Student: The target is a ParE-like toxin domain-containing protein from a bacterial type II toxin-antitoxin system, and the binder is a nanobody. Everything we say about effects rests on computed structures and on scoring of the modelled interface, not on measurement.

Target sequence: MRMFEIRSAKAVRKDLKKLSPEVLKNIKTVHFRNIRENPFQPDELGYAFKGMRSCHFSHKGTSYRIIYEIFEKDELIVIVMIGHREGFYEKLKRRLI

Starting nanobody, numbered sequentially along the chain: EVQLVESGGGLVQAGGSLRLSCAASGFTFSDLAVYWYRQAPGKEREWVAAIYDDGRTEYADSVKGRFTISRDNSKNTVYLQMNSLKPEDTAVYYCNVFALEDDGYLRDYWGQGTQVTVSS

Predicted complex (target, then binder):
């Protein structure tokens, strides 16, 4: 069985600092698994972020985003950003410079 | 190499106090959220307390008002002060970080655990 490898961009280190233990557990046990198993299912982002996908979930009324890219030839997924919705795409824009 | 080492556990009577320590090597705690968990025999590991990079703290309802998490960045150590201990606090206590390594992998680091036993 072929499995995609998951890695993360360095900037994700800062995103992890802000996650509650419950959100972090959910990401680790559910969302990373879902991304690995069905990496192409989540919607592809538009124009400025073309090629990136956004996994969405909610926890206690807060909406979260996991942004990643798929490098299919290398069987690799790279997590680009994790955070809640407010200010998310402006922050993502700054990371892509 | 990243390592977490818990210490300070032991046997204590109900109503007593213990202070647990988690010392880190191979990375710096000042940039990370650090968590305490515990696991009693036959039960799932449960979250106890968190301290975030900005100093904000959070506690499970079962320990609020009795436990205090703190950080000493000069010693690269996180503490859990446990007061008014109850027999139901008996468990192995673990510290935990979830960190991004230089190789791009996210890793879940756990210490070996330290036993806390509270007798009635």
């Amino acid at each position: 069985m072929r499995m995609f490898e998951i890695r993360s961009a360095k900037a994700v280190r800062k995103d992890l600092k802000k996650l509650s233990p419950e959100v972090l557990k959910n990401i680790k046990t559910v969302h990373f698994r879902n991304i690995r198993e069905n990496p192409f299912q989540p919607d592809e982002l538009g124009y400025a972020f073309k090629g990136m996908r956004s996994c969405h979930f909610s926890h206690k009324g807060t909406s979260y985003r996991i942004i990643y890219e798929i490098f299919e030839k290398d069987e690799l997924i790279v997590i680009v950003m994790i955070g809640h919705r407010e200010g998310f795409y402006e922050k993502l824009k700054r990371r892509l410079i | 190499e990243v390592q977490l080492v818990e210490s300070g556990g032991g046997l204590v009577q109900a109503g007593g106090s213990l202070r647990l320590s988690c010392a880190a090597s191979g990375f710096t705690f000042s940039d990370l959220a650090v968590y305490w968990y515990r696991q009693a025999p036959g039960k799932e590991r449960e979250w106890v307390a968190a301290i975030y990079d900005d100093g904000r703290t959070e506690y499970a309802d079962s320990v609020k008002g009795r436990f205090t998490i703190s950080r000493d960045n000069s010693k690269n150590t996180v503490y859990l002060q446990m007061n008014s201990l109850k027999p139901e606090d008996t468990a192995v206590y673990y510290c935990n970080v979830f960190a991004l390594e230089d190789d791009g992998y996210l890793r879940d680091y756990w210490g070996q655990g330290t036993q806390v036993t509270v007798s009635s």

Can F98H, in the binder's third binding loop (CDR3), be regarded as beneficial for engagement of the target?

Tutor: No, it is predicted to be detrimental. In the starting design, the binder's Phe98 sits against the target's Leu16, Leu24, Lys28 and Phe32, a largely greasy patch. The model can't place His98 reliably, so its new contacts can't be read. A likely reason is that histidine is smaller and more polar than the phenylalanine it replaces. The starting design remains the working design.

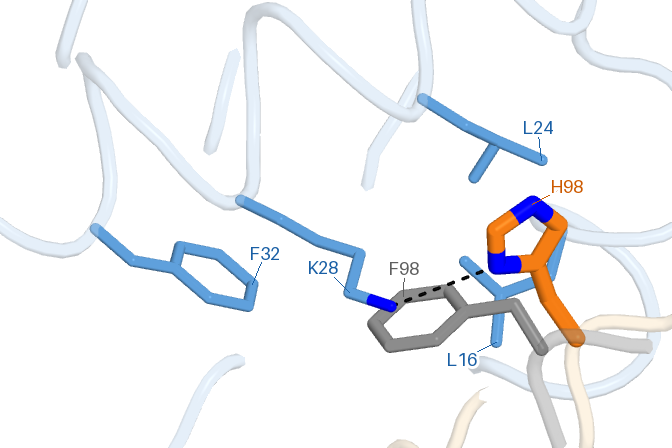
F98H in close-up, with the old side chain gray, the new one orange, and the target's Leu16, Leu24, Lys28 and Phe32 blue. In every panel, a dashed line is a polar contact in that particular model; the description keeps to bonds found in a majority of the models.

Student: Would ordering D31N, in the first binding loop (CDR1), give me a better binder than I have now?

Tutor: No, an equivalent binder is predicted. Asp31 has no steady contact with the target, while Asn31 gains a hydrogen bond from its backbone to the target's Lys17. Elsewhere, the binder's Leu106 loses its contact with Ser8. The new bond doesn't depend on asparagine's side chain, which may be why the swap matters so little. The mutation isn't carried forward.

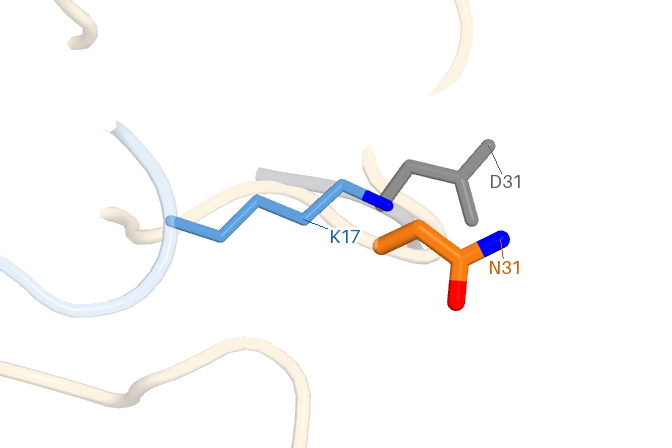
D31N in close-up beside the target's Lys17.

Student: How does L106D, in CDR3, alter the way the binder recognises the target?

Tutor: Recognition is predicted to worsen. Leu106 rests against the target's Ser8, and the model gives no trustworthy position for Asp106. The mutation replaces a greasy side chain with a charged one, which probably costs packing here, though the contacts can't confirm it. The working design keeps Leu106.

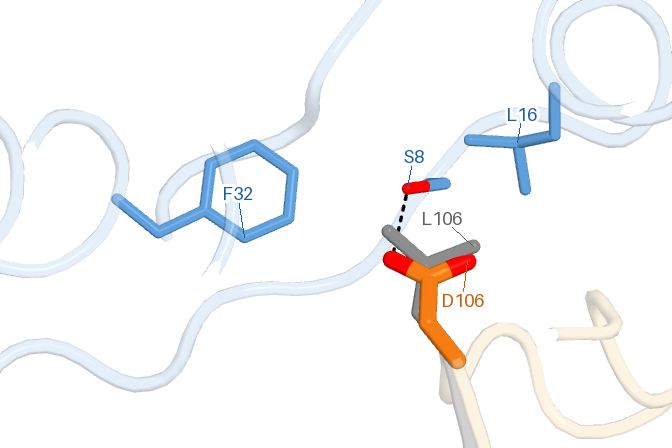
L106D in close-up, with the target's Ser8, Leu16 and Phe32.

Student: Is binding to the target worse or better with L32E, in CDR1?

Tutor: Better, and by a large margin, according to the prediction. Leu32 makes no steady contact with the target, whereas Glu32 forms a salt bridge with the target's Arg13. In the same model, the binder's Arg56 gains a hydrogen bond to the backbone of Lys17. The natural inference is that a negative charge suits this positively charged stretch of the target. L32E joins the working design.

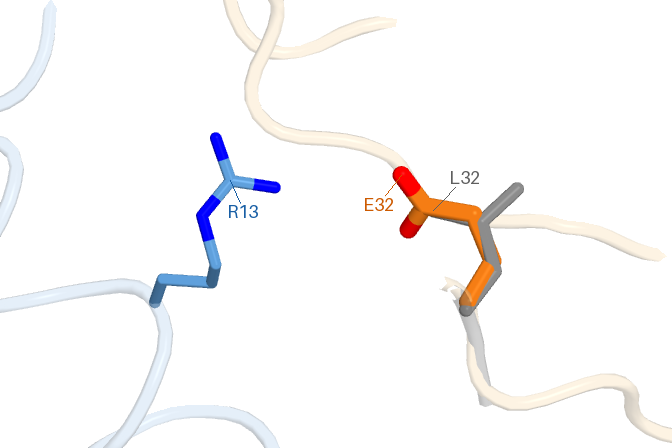
L32E in close-up near the target's Arg13, with the old binder laid onto the new pose.

Student: Tell me whether the F98P variant gains or loses affinity for the target.

Tutor: It loses affinity, and the predicted drop is large. Of Phe98's four partners, Pro98 keeps only Leu24. Tyr35 also lets go of Leu24, Tyr37 of Lys25, and Glu32 loses its salt bridge with Arg13. New contacts appear, including a salt bridge from Asp53 to the target's Lys18, but they don't make up for this. Proline is probably too small to fill the space phenylalanine occupies. Phe98 stays.

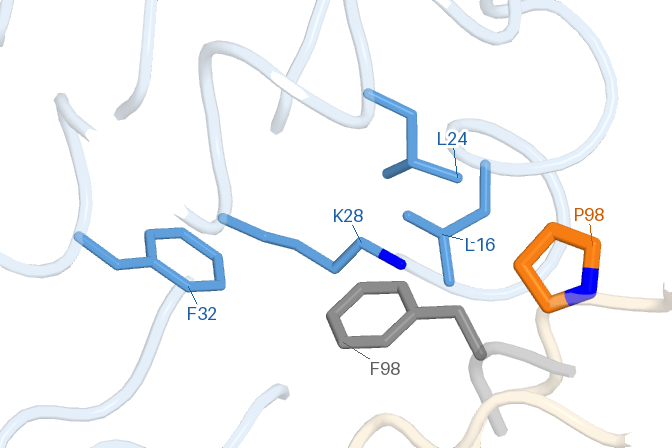
F98P in close-up, with the target's Leu16, Leu24, Lys28 and Phe32.

Student: Can E58F, in the second binding loop (CDR2), together with Y105R, in CDR3, be regarded as beneficial for engagement of the target?

Tutor: Yes, the pair is predicted to be beneficial. Glu58 only grazes the target's Pro21, while Phe58 packs against it, and the binder's Ala50 and Tyr52 now reach Pro21 too. Tyr52 also gains a hydrogen bond to the backbone of Leu19. At the other site, Tyr105 touches Glu5 and Arg7. Arg105 forms a salt bridge with Glu5 and still packs on Arg7, despite the like charges. The mutations arrive together, so neither can claim the gain. Both enter the working design.

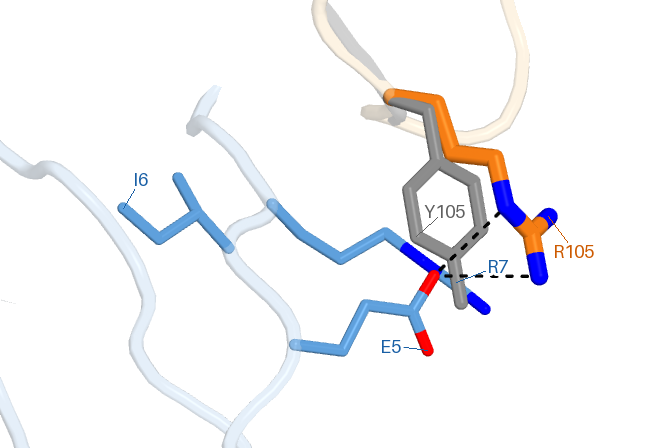
Y105R in close-up, with the target's Glu5, Ile6 and Arg7.

Student: Would ordering F58K with R105W give me a better binder than I have now?

Tutor: No, a much worse binder is predicted. The working design has Phe58 on Pro21 and Arg105 paired with Glu5, and the model can't settle either replacement. Lysine gives up an aromatic surface and tryptophan gives up a positive charge, so either could plausibly hurt. This mutant can't separate them, and both mutations are dropped.

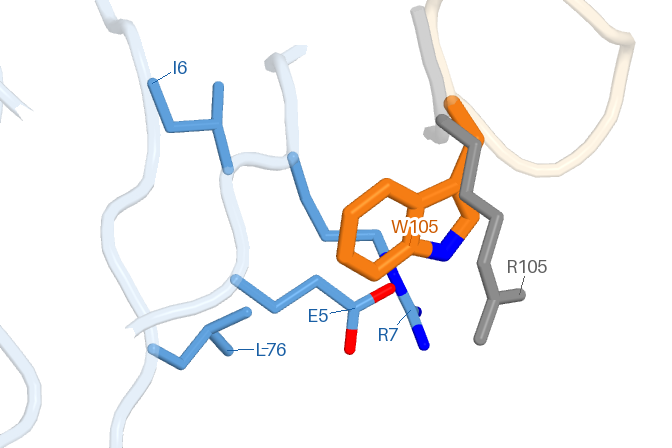
R105W in close-up, laid onto the earlier design's pose, with the target's Glu5, Ile6, Arg7 and Leu76.

Student: How does R56S, in CDR2, combined with F98Y, in CDR3, alter the way the binder recognises the target?

Tutor: Recognition is predicted to worsen sharply. Ser56 loses the hydrogen bond that Arg56 makes to the backbone of Lys17. Tyr98 keeps Leu24 and Lys28 but loses Leu16 and Phe32. The salt bridge between Arg105 and Glu5 goes as well. Tyrosine's extra hydroxyl may sit poorly in a greasy patch, but the blame can't be divided between the two mutations. Neither is kept.

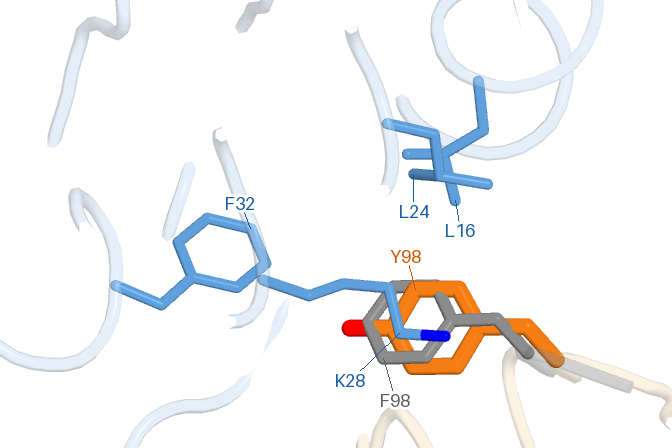
F98Y in close-up, with the target's Leu16, Leu24, Lys28 and Phe32.

Student: Is binding to the target worse or better with Y52I and F58W, both in CDR2?

Tutor: Far worse, by prediction. Tyr52 packs on Lys17 and Pro21 and hydrogen-bonds to the backbone of Leu19, and Ile52 does none of this. Trp58 also fails to hold Pro21, so being aromatic isn't enough at that position. Arg56 loses its bond to Lys17 too. Isoleucine has no polar group to replace tyrosine's hydrogen bond, though the two mutations' shares remain unknown. The working design is unchanged.

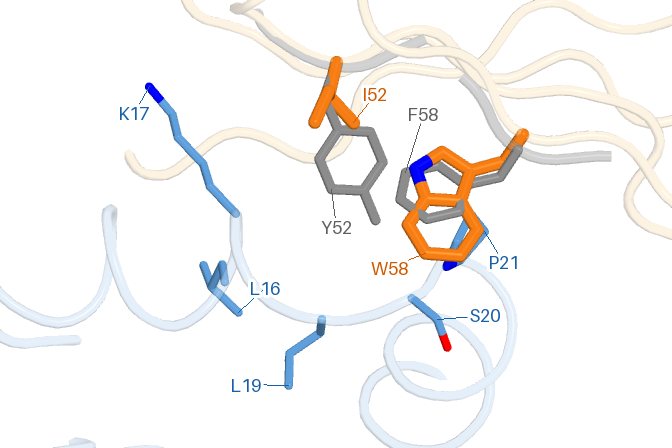
Y52I and F58W in close-up, with the target's Leu16, Lys17, Leu19, Ser20 and Pro21.

Student: Tell me whether the variant with Y52S and F58M gains or loses affinity for the target.

Tutor: It loses affinity in the prediction. Met58 does pack on Ser20 and Pro21, but Ser52 keeps none of Tyr52's contacts. Ala50 comes away from Pro21, and Arg56 again loses Lys17. Serine is probably too short to stand in for tyrosine, although F58M could also contribute to the loss. Both mutations are set aside.

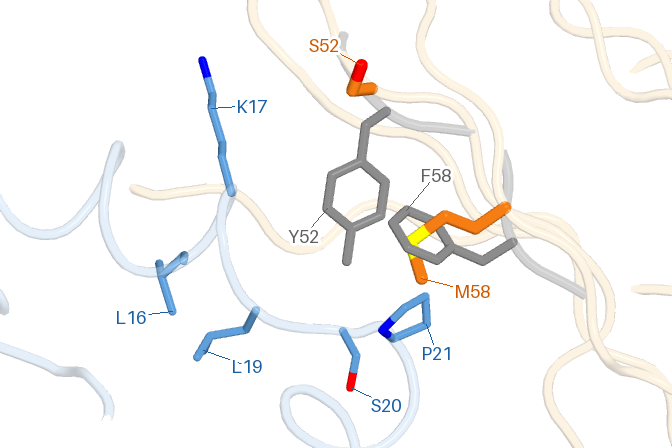
Y52S and F58M in close-up, with the target's Leu16, Lys17, Leu19, Ser20 and Pro21.

Student: Can D108W, in CDR3, be regarded as beneficial for engagement of the target?

Tutor: No, it is predicted to be strongly detrimental. Asp108 makes a salt bridge with the target's Lys28, and the model finds no dependable position for Trp108. Tryptophan carries no charge to pair with that lysine, which likely explains much of the loss. Asp108 stays.

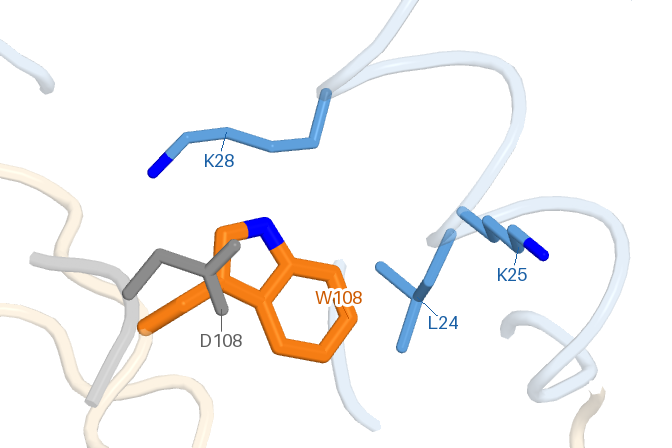
D108W in close-up, with the target's Leu24, Lys25 and Lys28.

Student: Would ordering F98K give me a better binder than I have now?

Tutor: No, a much worse binder is predicted. Lys98 keeps Leu24 but gives up Leu16 and Phe32, and it brings a positive charge close to the target's Lys28. Tyr35 and Tyr37 lose contacts as well. Leu106 picks up Leu16 and Lys28, but that isn't enough. Repulsion between the two lysines is a reasonable suspect. Phe98 is retained.

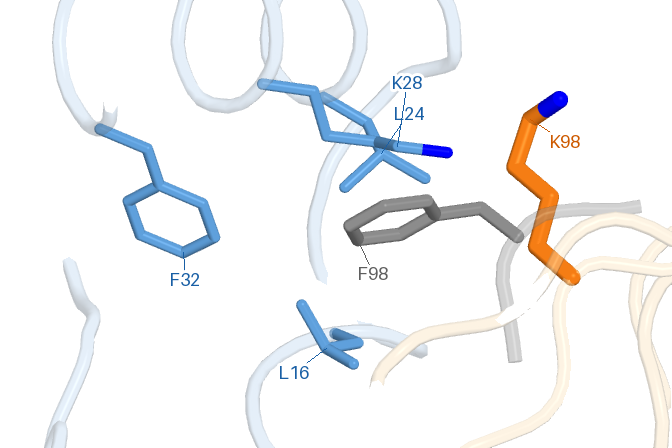
F98K in close-up, with the target's Leu16, Leu24, Lys28 and Phe32.

Student: How does R105D alter the way the binder recognises the target?

Tutor: Recognition is predicted to worsen. Arg105 pairs with Glu5 and tolerates Arg7 nearby. Asp105 reverses this: it pairs with Arg7 but sits close to the like-charged Glu5. Asp108 also loses its packing on Lys28. The lost attraction to Glu5 is a plausible cause, and Arg105 remains.

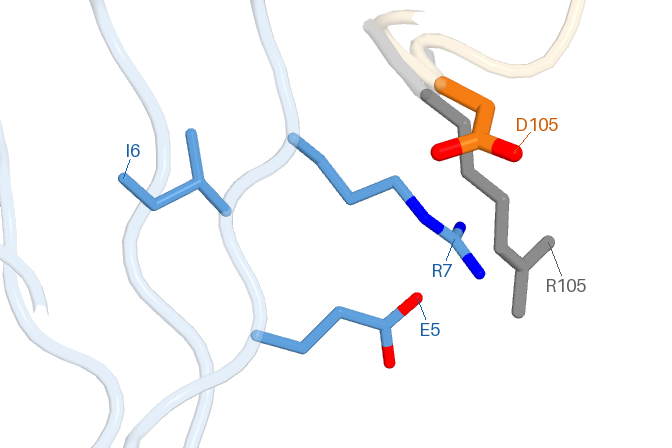
R105D in close-up, with the target's Glu5, Ile6 and Arg7.

Student: Is binding to the target worse or better with R56T, in CDR2, and D103E, in CDR3?

Tutor: Worse, the prediction says. Thr56 loses the hydrogen bond to the backbone of Lys17, probably because it is much shorter than arginine. Glu103 keeps the bond that Asp103 makes through its own backbone to Arg7. The contacts therefore point towards position 56, but the mutations aren't tested separately. Neither is adopted.

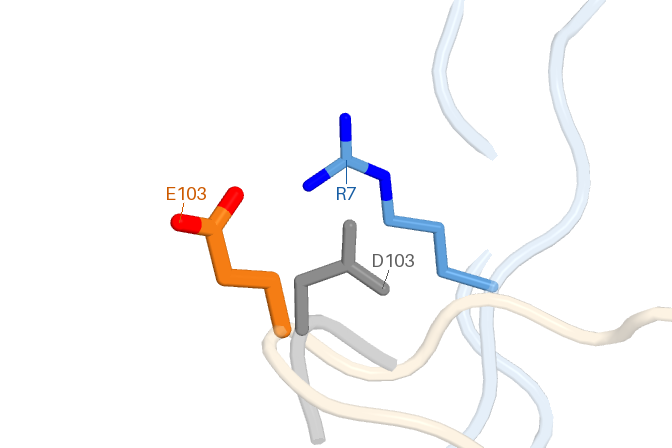
D103E in close-up beside the target's Arg7.

Student: Tell me whether the A33N variant, changed in CDR1, gains or loses affinity for the target.

Tutor: It gains affinity, by prediction. Ala33 has no steady contact, while the side chain of Asn33 hydrogen-bonds to the backbone of Lys17. That comes at a price: Glu32 loses its salt bridge with Arg13, and Tyr52 and Asp53 stop packing on Lys17. The polar side chain seems to offer something alanine cannot. A33N joins the working design.

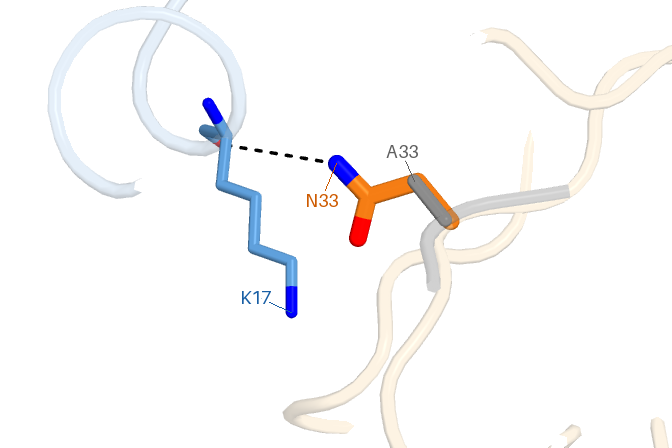
A33N in close-up beside the target's Lys17.

Student: Can Y35M, also in CDR1, be regarded as beneficial for engagement of the target?

Tutor: No, it is predicted to be detrimental. Tyr35 packs on Pro21 and Leu24, and Met35 holds only Pro21. Losing the broad aromatic ring probably costs the reach to Leu24. Tyr35 stays.

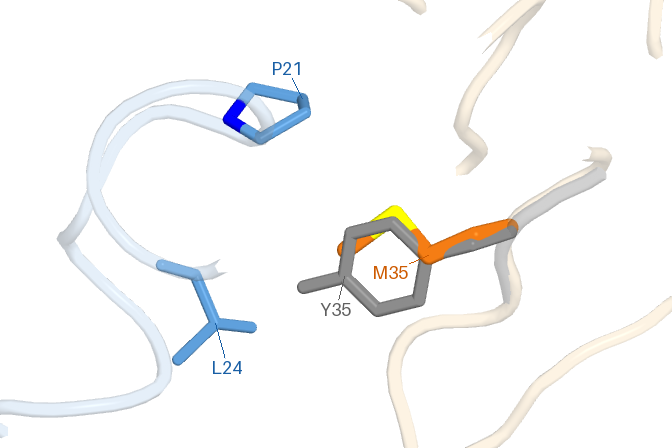
Y35M in close-up, with the target's Pro21 and Leu24.

Student: Would ordering D31N give me a better binder now that the working design has changed around it?

Tutor: No, an equivalent binder is predicted, as before. Asp31 now makes the backbone hydrogen bond to Lys17 itself, and Asn31 makes the same one. With that contact unchanged, a neutral result is unsurprising. Asp31 stays.

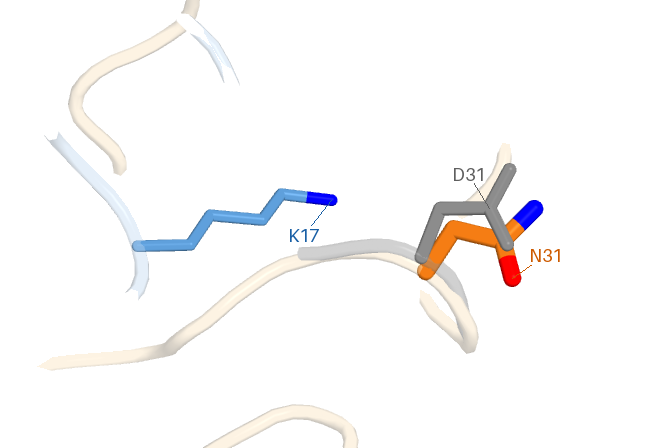
D31N in close-up, in the updated working design, beside the target's Lys17.

Student: How does Y52I, in CDR2, paired with L106F, in CDR3, alter the way the binder recognises the target?

Tutor: Recognition is predicted to worsen greatly. Ile52 loses Pro21 and the bond to Leu19, and only grazes Lys17. Phe106 actually gains partners, touching Ile6, Ser8, Leu16 and Phe32. Yet Asn33 loses its bond to Lys17, and Phe98 loses Leu16. The larger ring may crowd its neighbours, but Y52I could equally be responsible. Both mutations are rejected.

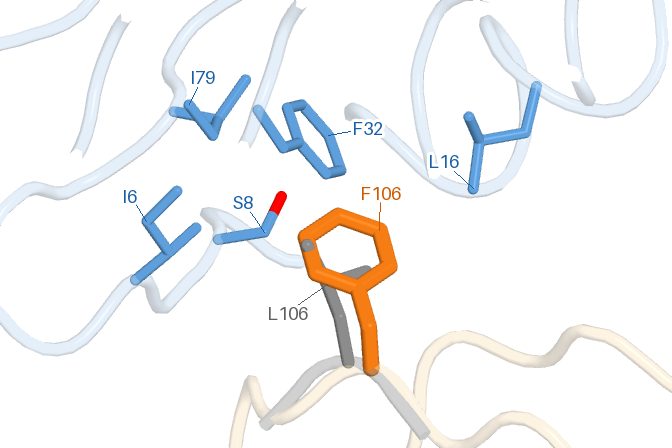
L106F in close-up, with the target's Ile6, Ser8, Leu16, Phe32 and Ile79.

Student: Which design stands as the overall best, and what does it carry?

Tutor: It is the working design with L32E, A33N, E58F and Y105R, predicted to be far better than the starting one.

Final sequence: EVQLVESGGGLVQAGGSLRLSCAASGFTFSDENVYWYRQAPGKEREWVAAIYDDGRTFYADSVKGRFTISRDNSKNTVYLQMNSLKPEDTAVYYCNVFALEDDGRLRDYWGQGTQVTVSS

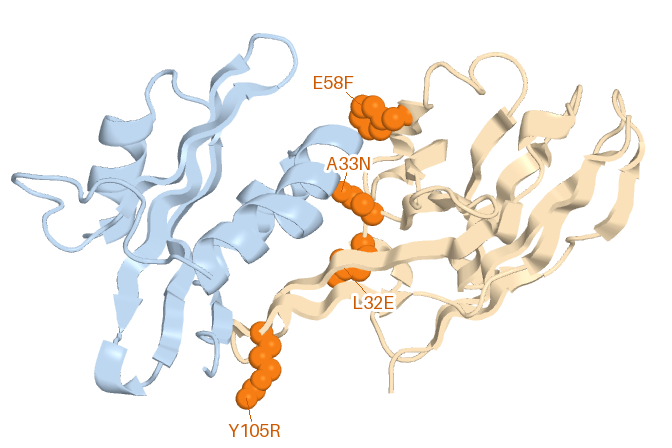
The whole final complex, with the target pale blue, the binder pale orange, and the side chains that differ from the start shown as orange spheres.

Student: So what does this target want from a binder?

Tutor: The predictions favor a large, greasy aromatic at position 98, set against Leu16, Leu24, Lys28 and Phe32. Phenylalanine outranks histidine, proline and lysine there, and tyrosine also fares badly, though only alongside R56S. Tyr35 supports the same region through Pro21 and Leu24.

Charge should complement the target. Asp108 suits Lys28, and Arg105 suits Glu5 better than aspartate does. Glu32 brings a large predicted gain, but its salt bridge with Arg13 is absent once Asn33 arrives, so that contact may not be the whole story. Asn33 itself reaches the backbone of Lys17.

In CDR2, keep Tyr52 for Pro21 and Leu19, Phe58 for Pro21, and Arg56 for the backbone of Lys17. The evidence here is softer, because changes at these positions are always tested in pairs. Leu106 is best left greasy: aspartate hurts, while phenylalanine is only seen with Y52I. Position 31 tolerates aspartate or asparagine equally.

What to avoid, then, is a small or charged residue at 98, a lost negative charge at 108, or a negative charge at 105 facing Glu5. A mutation that adds contacts can still lose overall if its neighbours let go.